# Fitting a nanobody to a surface of hydrophobic and charged side chains

A binder that covers methionine and leucine must also accommodate any charges beside them, because taking a charge out of water without giving it a partner is costly. The UPF0250 protein COB30_24000, from an Ectothiorhodospiraceae bacterium, poses this problem: its strands mix nonpolar and basic side chains beside an acidic helix end. All structures and outcomes here are computed, with no affinity measurements behind them.

Target sequence: MSTDDTDNNGKNNGINNGNNGDRATNRNHSDDLESVIKYPCEFPVKAMGKNDAQLEAAVLDIIHRHAPGLKEGAIKTRPSSNGKYLSITITITAQNRAQLDAIYQELTDCERVLMAL

Starting nanobody: QVQLQESGGGLVQAGGSLRLSCAASGSISSGDYMGWYRQAPGKEREFVAGIKSRRGTNYADSVKGRFTISRDNAKNTVYLQMNSLKPEDTAVYYCAVLRVEIDEEDGDFYFVGDYWGQGTQVTVSS

Predicted structure:
């Protein structure tokens, strides 16, 4: 049993791994969305923390260990309006749900990461 | 605007327990980050424990297994249960809230505000 698998539906970017509550229903034959995301898919992992180089390094280390081979331009950062916080988006090619769950568990365990989506 | 007030501090012998409370004025969202920090005299403020929106909790290594953070959304209150206290835990304890919004269009975090309580003194005697 894994507590890390409980809720991943908020992390889908509009491709339907997060639509799991109705997977048996006839949603739409066009593949607009499914309750299960089709892997592999492009997935923007988002984190926020205090704006310093140690945050960026910690987030990159977590992502690279689980999803090596990031494309050029995969990493985007944006400081908050007051400059105290940094939002980091790293777009990965997610291979399966277990990979994403592991990433988010490590982001949760990282004290430098205050929020993750 | 959020105002935070800590309570529950005091003097306790080593090995003892205290429960800190942080009451918020107005609603705090389940989407907010909430944390406990502490500052001993002459030292920088350090992280103790946090609740990360929709993710879970985490702790500084120095308090893991001894401290537990929790929240009661109906009471707009965050707690820190502190067990097996040590003299090294002596500090002023502050609660903090980081409020963000998520933009519907880009799915990204936008800072709204960070709020701090005035602190509550915890003194652990040997």
């Amino acid at each position: 049993m894994s507590t890390d698998d409980t809720d991943n539906n908020g992390k889908n970017n509009g491709i339907n791994n997060g639509n799991n509550g109705d997977r048996a229903t006839n949603r739409n034959h066009s593949d607009d969305l499914e309750s299960v995301i089709k892997y592999p898919c492009e997935f923007p992992v988002k984190a926020m923390g205090k704006n310093d180089a140690q945050l960026e390094a910690a987030v990159l280390d977590i992502i690279h260990r689980h999803a090596p081979g990031l494309k050029e331009g995969a990493i985007k950062t944006r400081p908050s309006s007051n400059g105290k916080y940094l939002s980091i988006t790293i777009t990965i090619t997610a291979q399966n749900r277990a990979q994403l769950d592991a990433i988010y568990q490590e982001l949760t365990d990282c004290e430098r990461v205050l929020m993750a989506l | 605007q959020v105002q935070l007030q800590e309570s529950g501090g005091g003097l306790v012998q080593a090995g003892g327990s205290l429960r800190l409370s942080c009451a918020a004025s107005g609603s705090i969202s389940s989407g907010d980050y909430m944390g406990w920090y502490r500052q001993a005299p002459g030292k920088e403020r350090e992280f103790v424990a946090g609740i990360k929106s929709r993710r879970g909790t985490n702790y500084a290594d120095s308090v893991k297994g001894r401290f537990t953070i929790s929240r009661d959304n109906a009471k707009n209150t965050v707690y820190l249960q502190m067990n097996s206290l040590k003299p090294e835990d002596t500090a002023v304890y502050y609660c903090a809230v980081l409020r963000v919004e998520i933009d519907e269009e880009d799915g990204d975090f936008y800072f709204v505000g960070d709020y701090w309580g005035q602190g509550t003194q915890v003194t652990v005697s040997s």

Numbering runs sequentially along each chain, without an antibody scheme. Target residues are labelled as such, and all others are the binder's. Each mutant is made from, and compared with, the current lead, initially the starting nanobody.

## The helix end and neighbouring strands

The first mutant combines Arg55Ser and Asn58Gly in CDR2 with Asp114Asn in CDR3. The predicted verdict is a severely impaired binder. In the lead, Arg55 lies against target Tyr104 and Thr108 and hydrogen-bonds to the target's Ala116 backbone, Asn58 touches target Asp109, and Asp114 forms a salt bridge with target Lys84. Shortening two side chains and neutralizing the third may remove too much support, but the mutant has no reliable pose to examine.

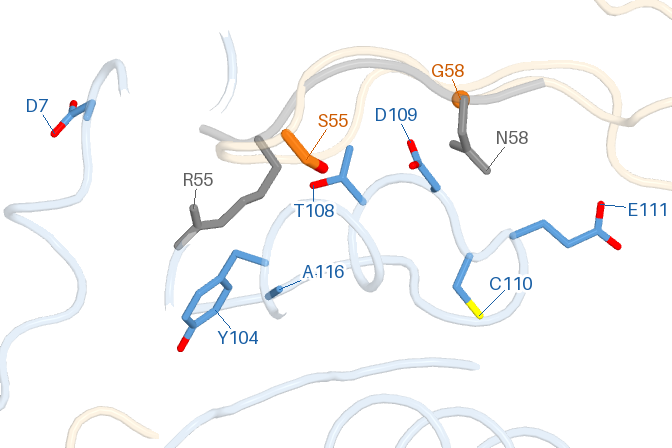
Arg55Ser and Asn58Gly overlaid on the earlier pose near target Tyr104, Thr108 and Asp109, with old side chains gray, new ones orange and target residues blue. Here and below, any dashes link polar atoms that lie close in one sampled model; a bond that most other predictions lack is treated as absent in the text.

In simulations, Gly31Glu with Ile102Met and Tyr110Gln binds far less favorably than the current lead. Position 31, in CDR1, only grazes target Met115 either way. In CDR3, Met102 loses isoleucine's contact with target Leu117, and Gln110 merely brushes target Arg78, where the tyrosine ring rested. The binder shifts, and Asp103 replaces Asp108 in pairing with that arginine. Lost packing plausibly outweighs the new contacts.

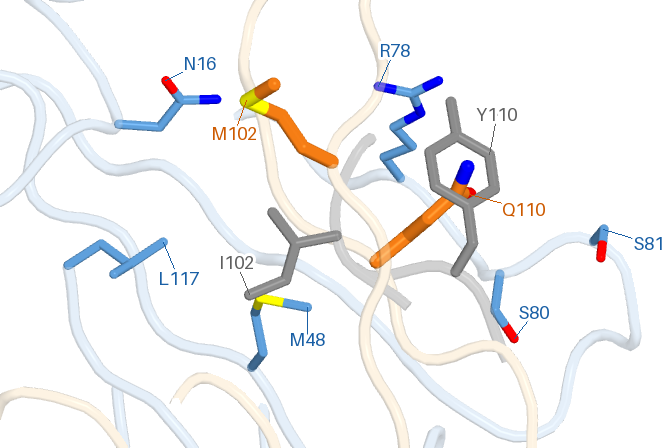
Tyr110Gln and Ile102Met with target Met48, Arg78 and Leu117.

For Lys52Glu, Ile102Gly and Asp114Glu together, predicted binding is greatly worsened. Lys52, in CDR2, donates hydrogen bonds to the backbone of target Leu107, Thr108, Cys110 and Val113. Carbonyls exposed at a helix end suit a cation and should repel glutamate. Glycine also removes the side chain against target Leu117, while Glu114 lengthens the partner of target Lys84. No dependable pose emerges.

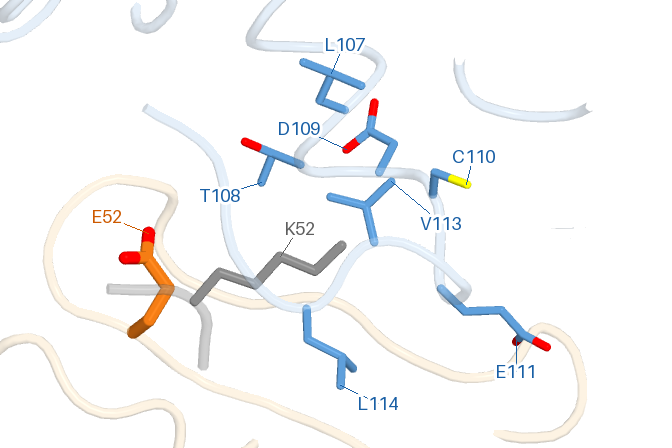
Lys52Glu overlaid on the earlier pose beside target Leu107, Thr108, Cys110 and Val113.

With Asn58Asp, Leu98Ile and Tyr110Phe, the model expects binding to fall steeply. Asp58 would bring a like charge toward target Asp109. Ile98 moves the branch point of a CDR3 side chain fitted against target Tyr85 and Leu114, and Phe110 drops the hydroxyl from the ring on target Arg78. Even these modest changes leave the binder without a convincing placement.

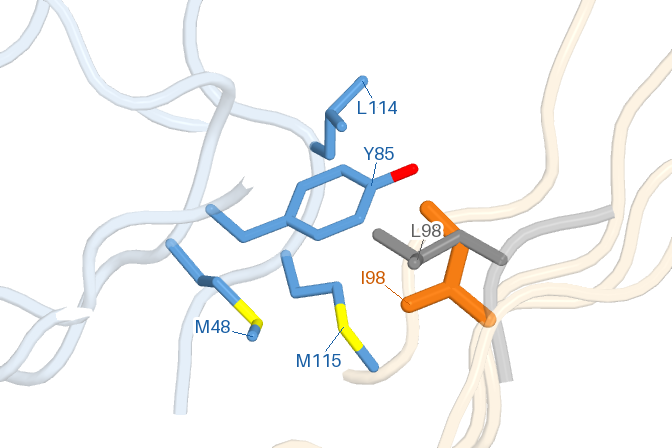
Leu98Ile with target Met48, Tyr85, Leu114 and Met115.

Our model suggests that Lys52Arg with Ser53Arg and Phe109Leu strongly hinders recognition. Arginine may not fit the carbonyls around Lys52, and Arg53 adds bulk and charge where serine skims target Met115. Leucine replaces a CDR3 ring spread across target Lys46 to Met48 and Met115 to Leu117. The pose is too uncertain to separate these possibilities, and the starting nanobody remains the lead.

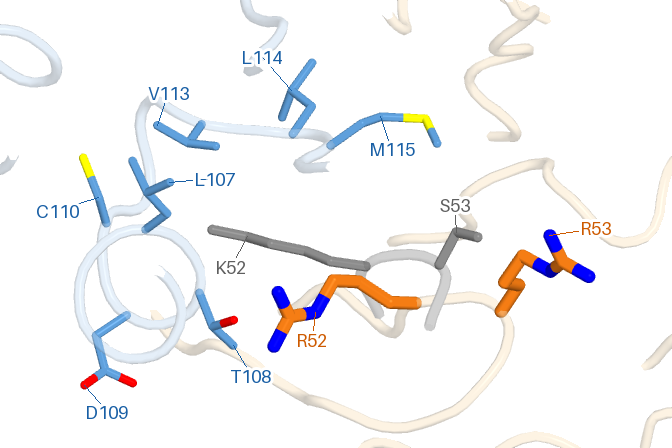
Lys52Arg and Ser53Arg overlaid on the earlier pose near target Thr108, Val113 and Met115.

## The terminal strand

The mutant carrying Gly31Ser, Lys52Tyr and Phe109Pro probably binds better, according to the model. Tyr52 gives up lysine's bonds at the helix end, lying instead on target Met115 and hydrogen-bonding to the target's Ala116 backbone. Tyrosine suits a strand that offers both nonpolar surface and polar backbone. Pro109 covers less than phenylalanine but still touches target Met48 and Leu117, and its backbone bonds to target Ser87. Ser31 stays marginal.

The binder also repositions. Framework Phe47 moves from target Glu111 to target Leu114, a more natural partner, and Asn58 bonds to the target's Val113 backbone, while Arg55 loses its hold on target Tyr104 and Ala116. No one mutation can take the credit, and all three carry forward.

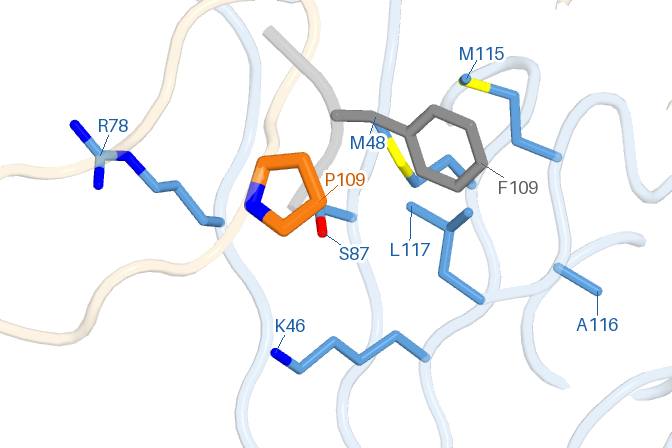
Phe109Pro with target Met48, Ser87 and Leu117.

Next come Ser31Gly, Tyr52Lys and, in CDR3, Val112Ala. The computed verdict is a badly impaired binder. Lys52 regains its bonds at the helix end, and Phe47 and Arg55 recover their original contacts, while Asn58 releases target Val113. Ala112 loses only faint contacts with target Ser80 and Ser81. Since Pro109 is still present, proline alone evidently does not secure the newer arrangement, which may depend on Tyr52.

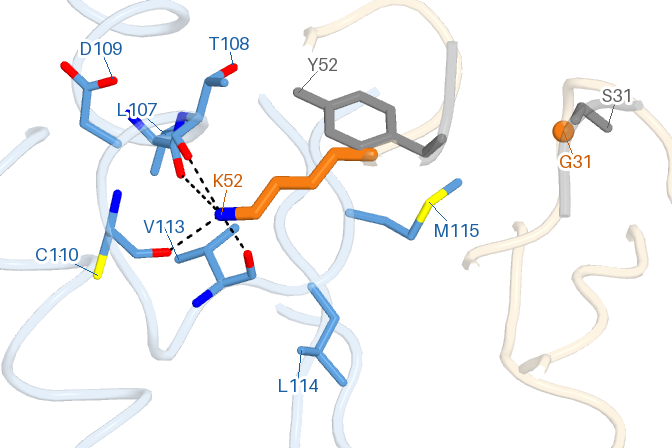
Tyr52Lys and Ser31Gly near target Thr108, Val113 and Met115, with the old binder overlaid on the new pose.

Simulated with the target, Tyr52Lys with Ile102Glu and Pro109Tyr binds much less favorably. Ile102 has no lasting contact in the lead, so suspicion falls on removing the ring from target Met115 and putting a large side chain in proline's place by target Met48. No trustworthy pose is available to check this, and the lead is unchanged.

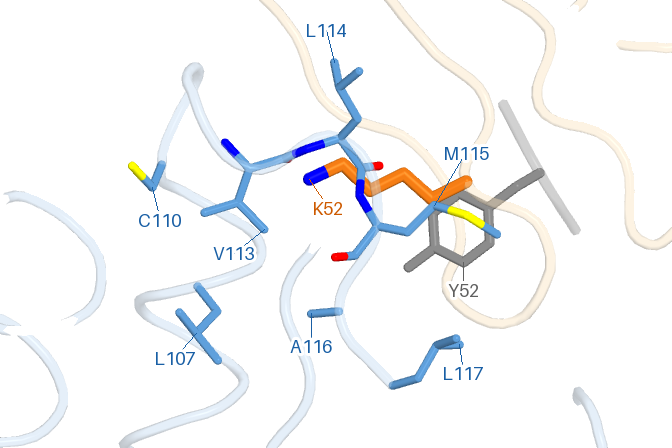
Tyr52Lys overlaid on the earlier pose beside target Met115, Ala116 and Leu117.

## CDR1, CDR2 and the rim

For the CDR2 mutations Ser53Gly, Arg55Asp and Gly56Asn, predicted binding is improved. Position 53 has no persistent contact before or after. Asp55 gives up arginine's contact with target Thr25, and Asn56 picks up target Gly21. The pose shifts, and Asp108 loses packing against target Lys46. These contacts do not explain the gain, though glycine and asparagine might ease a tight turn. This mutant becomes the lead.

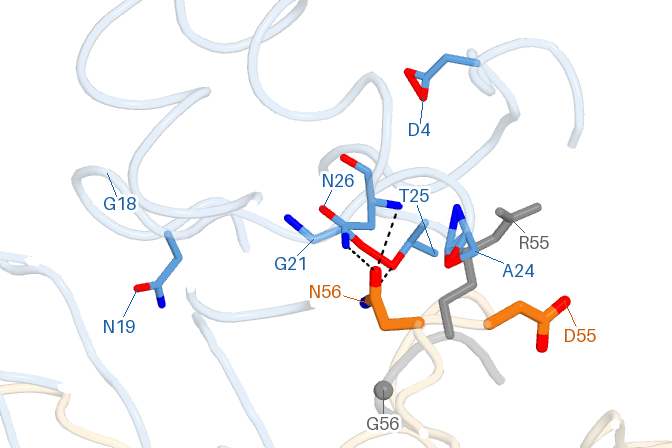
Arg55Asp and Gly56Asn near target Gly21, Ala24 and Thr25.

With Tyr33Leu, Val112Ala and Gly113Ser, the model expects binding to rise. In CDR1, Leu33 keeps tyrosine's contact with target Leu114 but leaves target Met115. Neither Ala112 nor Ser113 holds a steady contact. As the binder shifts, Asn58 trades packing on target Leu114 for a hydrogen bond to the target's Cys110 backbone. The smaller residue at 33 may permit this adjustment, although its effect is not isolated. All three mutations are kept.

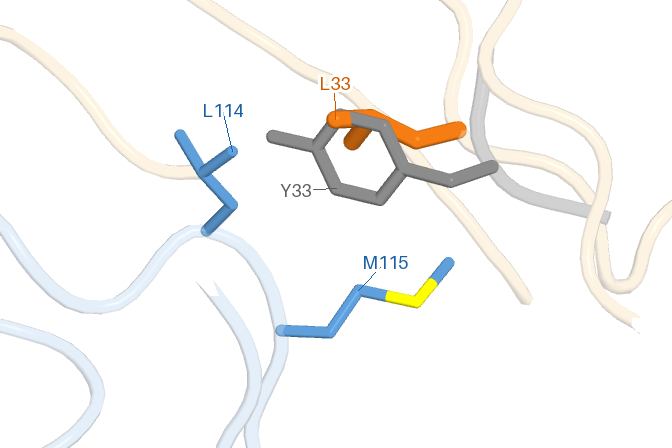
Tyr33Leu with target Leu114 and Met115.

The model suggests that Ser31Lys with Tyr52Lys and Asn56Gly greatly hinders recognition. Position 31 remains peripheral, and position 56 has no regular contact in either design. Lys52 still reaches target Met115 but lacks tyrosine's contact with target Leu117 and its bond to target Ala116. Across the interface, Asp108 loses target Lys76 and Thr89, and a new salt bridge from Asp106 to target Arg78 apparently cannot compensate.

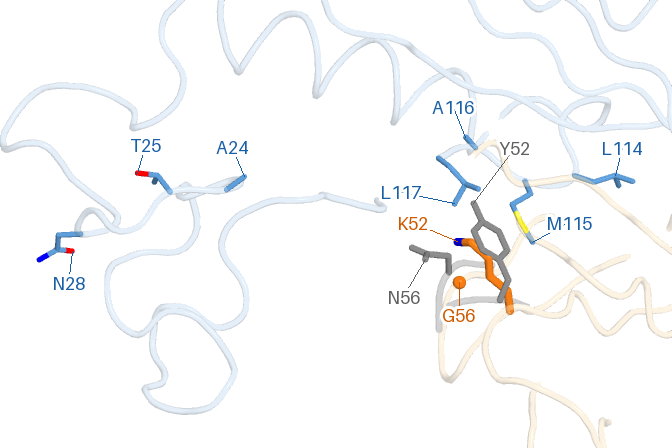
Tyr52Lys and Asn56Gly with target Asn28, Met115, Ala116 and Leu117.

The mutant combining Gly53Lys, Arg54Ser and Asp114Gln is predicted to bind worse. Ser54 abandons arginine's salt bridge with target Asp31. Gln114 keeps the hydrogen bond to target Tyr85 but loses the packing there and the salt bridge with target Lys84. Lys53 adds only a glancing contact with target Leu117, so the missing charge pairs are a likely cause.

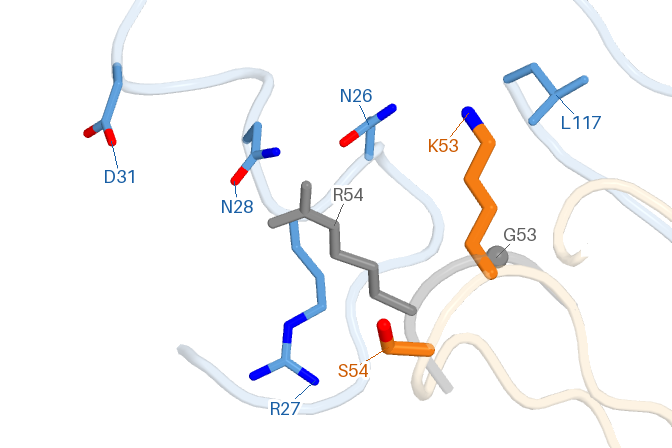
Arg54Ser and Gly53Lys with target Asn28, Asp31 and Leu117.

For Ser31Asn, Tyr52Asp and Ala112Ser, the predicted verdict is an impaired binder. Asn31 and Ser112 just skim target Met115 and Ser81, respectively. Short, charged Asp52 hardly reaches target Met115 and loses target Ala116 and Leu117 altogether, again suggesting the value of tyrosine's ring and hydroxyl. Asp108 also loses its bond to target Thr89. The lead stands.

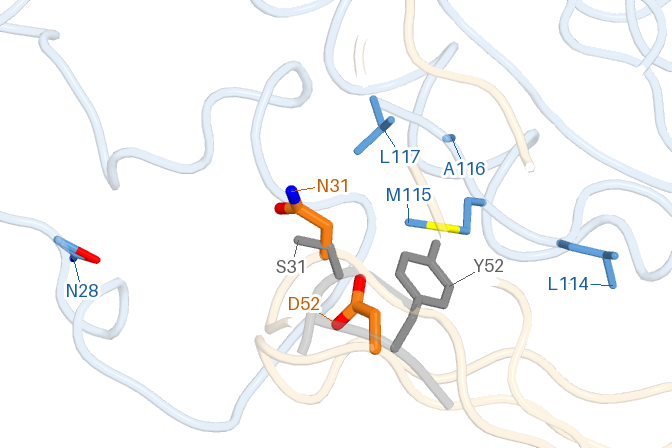
Tyr52Asp and Ser31Asn with target Met115, Ala116 and Leu117.

## CDR3 and the basic strands

In simulations, Tyr52Leu with Asp108Gln and Pro109Leu binds far less favorably. In the lead, Asp108 bridges target Lys46 and Lys76 and bonds to target Thr89, while Pro109 nestles against target Lys46, Met48 and Leu117. Glutamine lacks the charge, Leu109 the backbone constraint, and Leu52 the hydroxyl. The model cannot place this mutant with confidence.

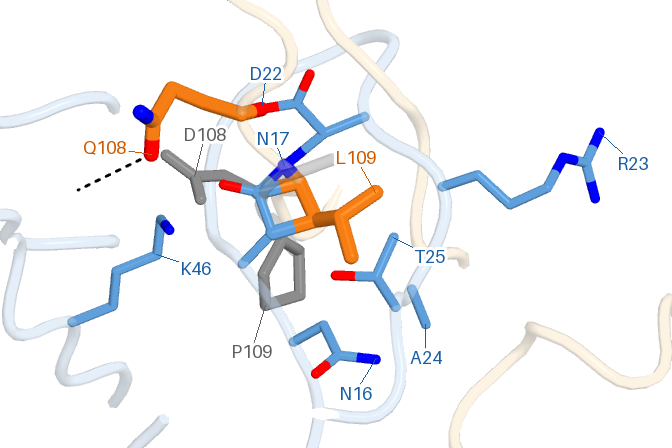
Pro109Leu and Asp108Gln with target Asp22, Arg23 and Lys46.

For Gly107Ser, Asp108Pro and Pro109Phe, predicted binding is sharply worsened. Serine restricts a glycine that brushes target Lys46, and proline removes the carboxylate between the target's lysines. Phenylalanine occupied position 109 in the starting complex but may not suit the lead's arrangement. Without a reliable pose, lost charge and altered loop shape cannot be told apart.

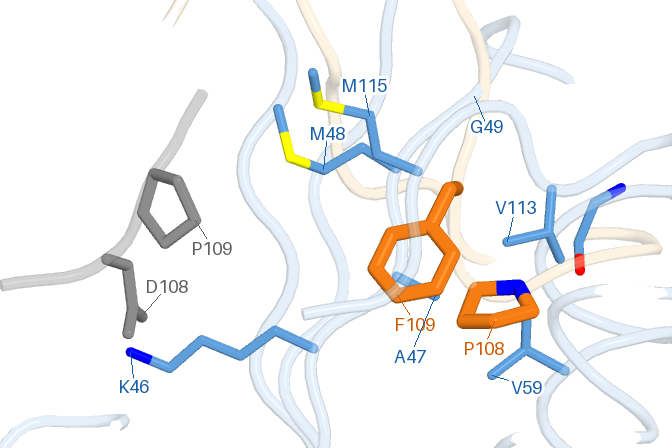
Pro109Phe and Asp108Pro overlaid on the earlier pose near target Lys46, Met48 and Met115.

With Gly53Met, Asp103Tyr and Tyr110Asn, the model expects binding to fall markedly. Tyr103 touches target Arg78 without aspartate's salt bridge, and Asn110 leaves that arginine to hydrogen-bond with target Ser81. Asp106 and Asp108 pair with the arginine instead. Met53 reaches target Leu117, but Tyr52 loses it, and Pro109 loses target Lys46 and Ser87. The new contacts seem to come at the expense of better ones.

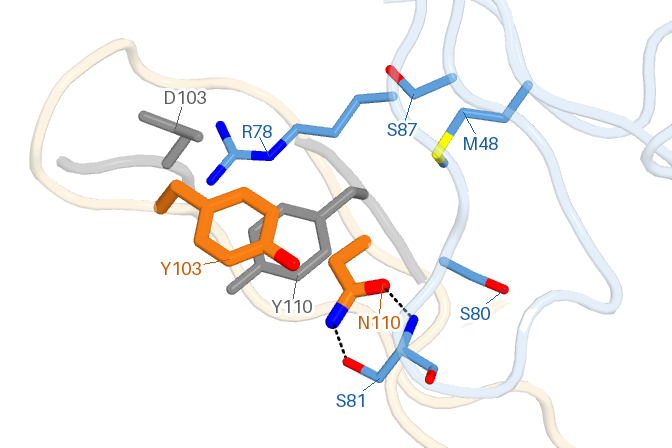
Tyr110Asn and Asp103Tyr with target Arg78, Ser80 and Ser81.

## The whole interface

The best design is the tenth mutant, carrying Gly31Ser, Tyr33Leu, Lys52Tyr, Ser53Gly, Arg55Asp, Gly56Asn, Phe109Pro, Val112Ala and Gly113Ser. It is predicted to bind far better than the starting nanobody, with a confidently modelled interface.

Final nanobody: QVQLQESGGGLVQAGGSLRLSCAASGSISSSDLMGWYRQAPGKEREFVAGIYGRDNTNYADSVKGRFTISRDNAKNTVYLQMNSLKPEDTAVYYCAVLRVEIDEEDGDPYFASDYWGQGTQVTVSS

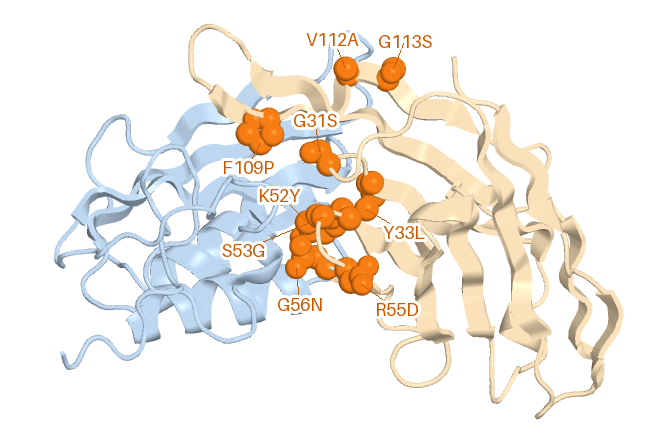
The final complex, with the target pale blue, the binder pale orange and side chains that differ from the start as orange spheres.

The predictions favor nonpolar cover for target Met48, Tyr85, Leu114, Met115 and Leu117, supplied by Leu33, Phe47, Leu98, Val100 and Phe111 along with Tyr52 and compact Pro109. Position 52 calls for a ring that can also hydrogen-bond to the terminal strand. Asn58 and framework Lys64 provide donors to the target's backbone near the helix end.

Around this core, they favor complementary charges: Asp103 for target Arg78, with Tyr110 alongside, Asp106 for target Lys76, Asp108 for target Lys46 and Lys76, Asp114 for target Lys84, and Arg54 for target Asp31.

Once this arrangement is in place, the predictions argue against replacing Tyr52 or Pro109, putting long side chains at 53, altering Tyr110, or neutralizing the aspartates at 103, 108 and 114. Because every mutant changes three residues at once, each of these preferences remains an inference.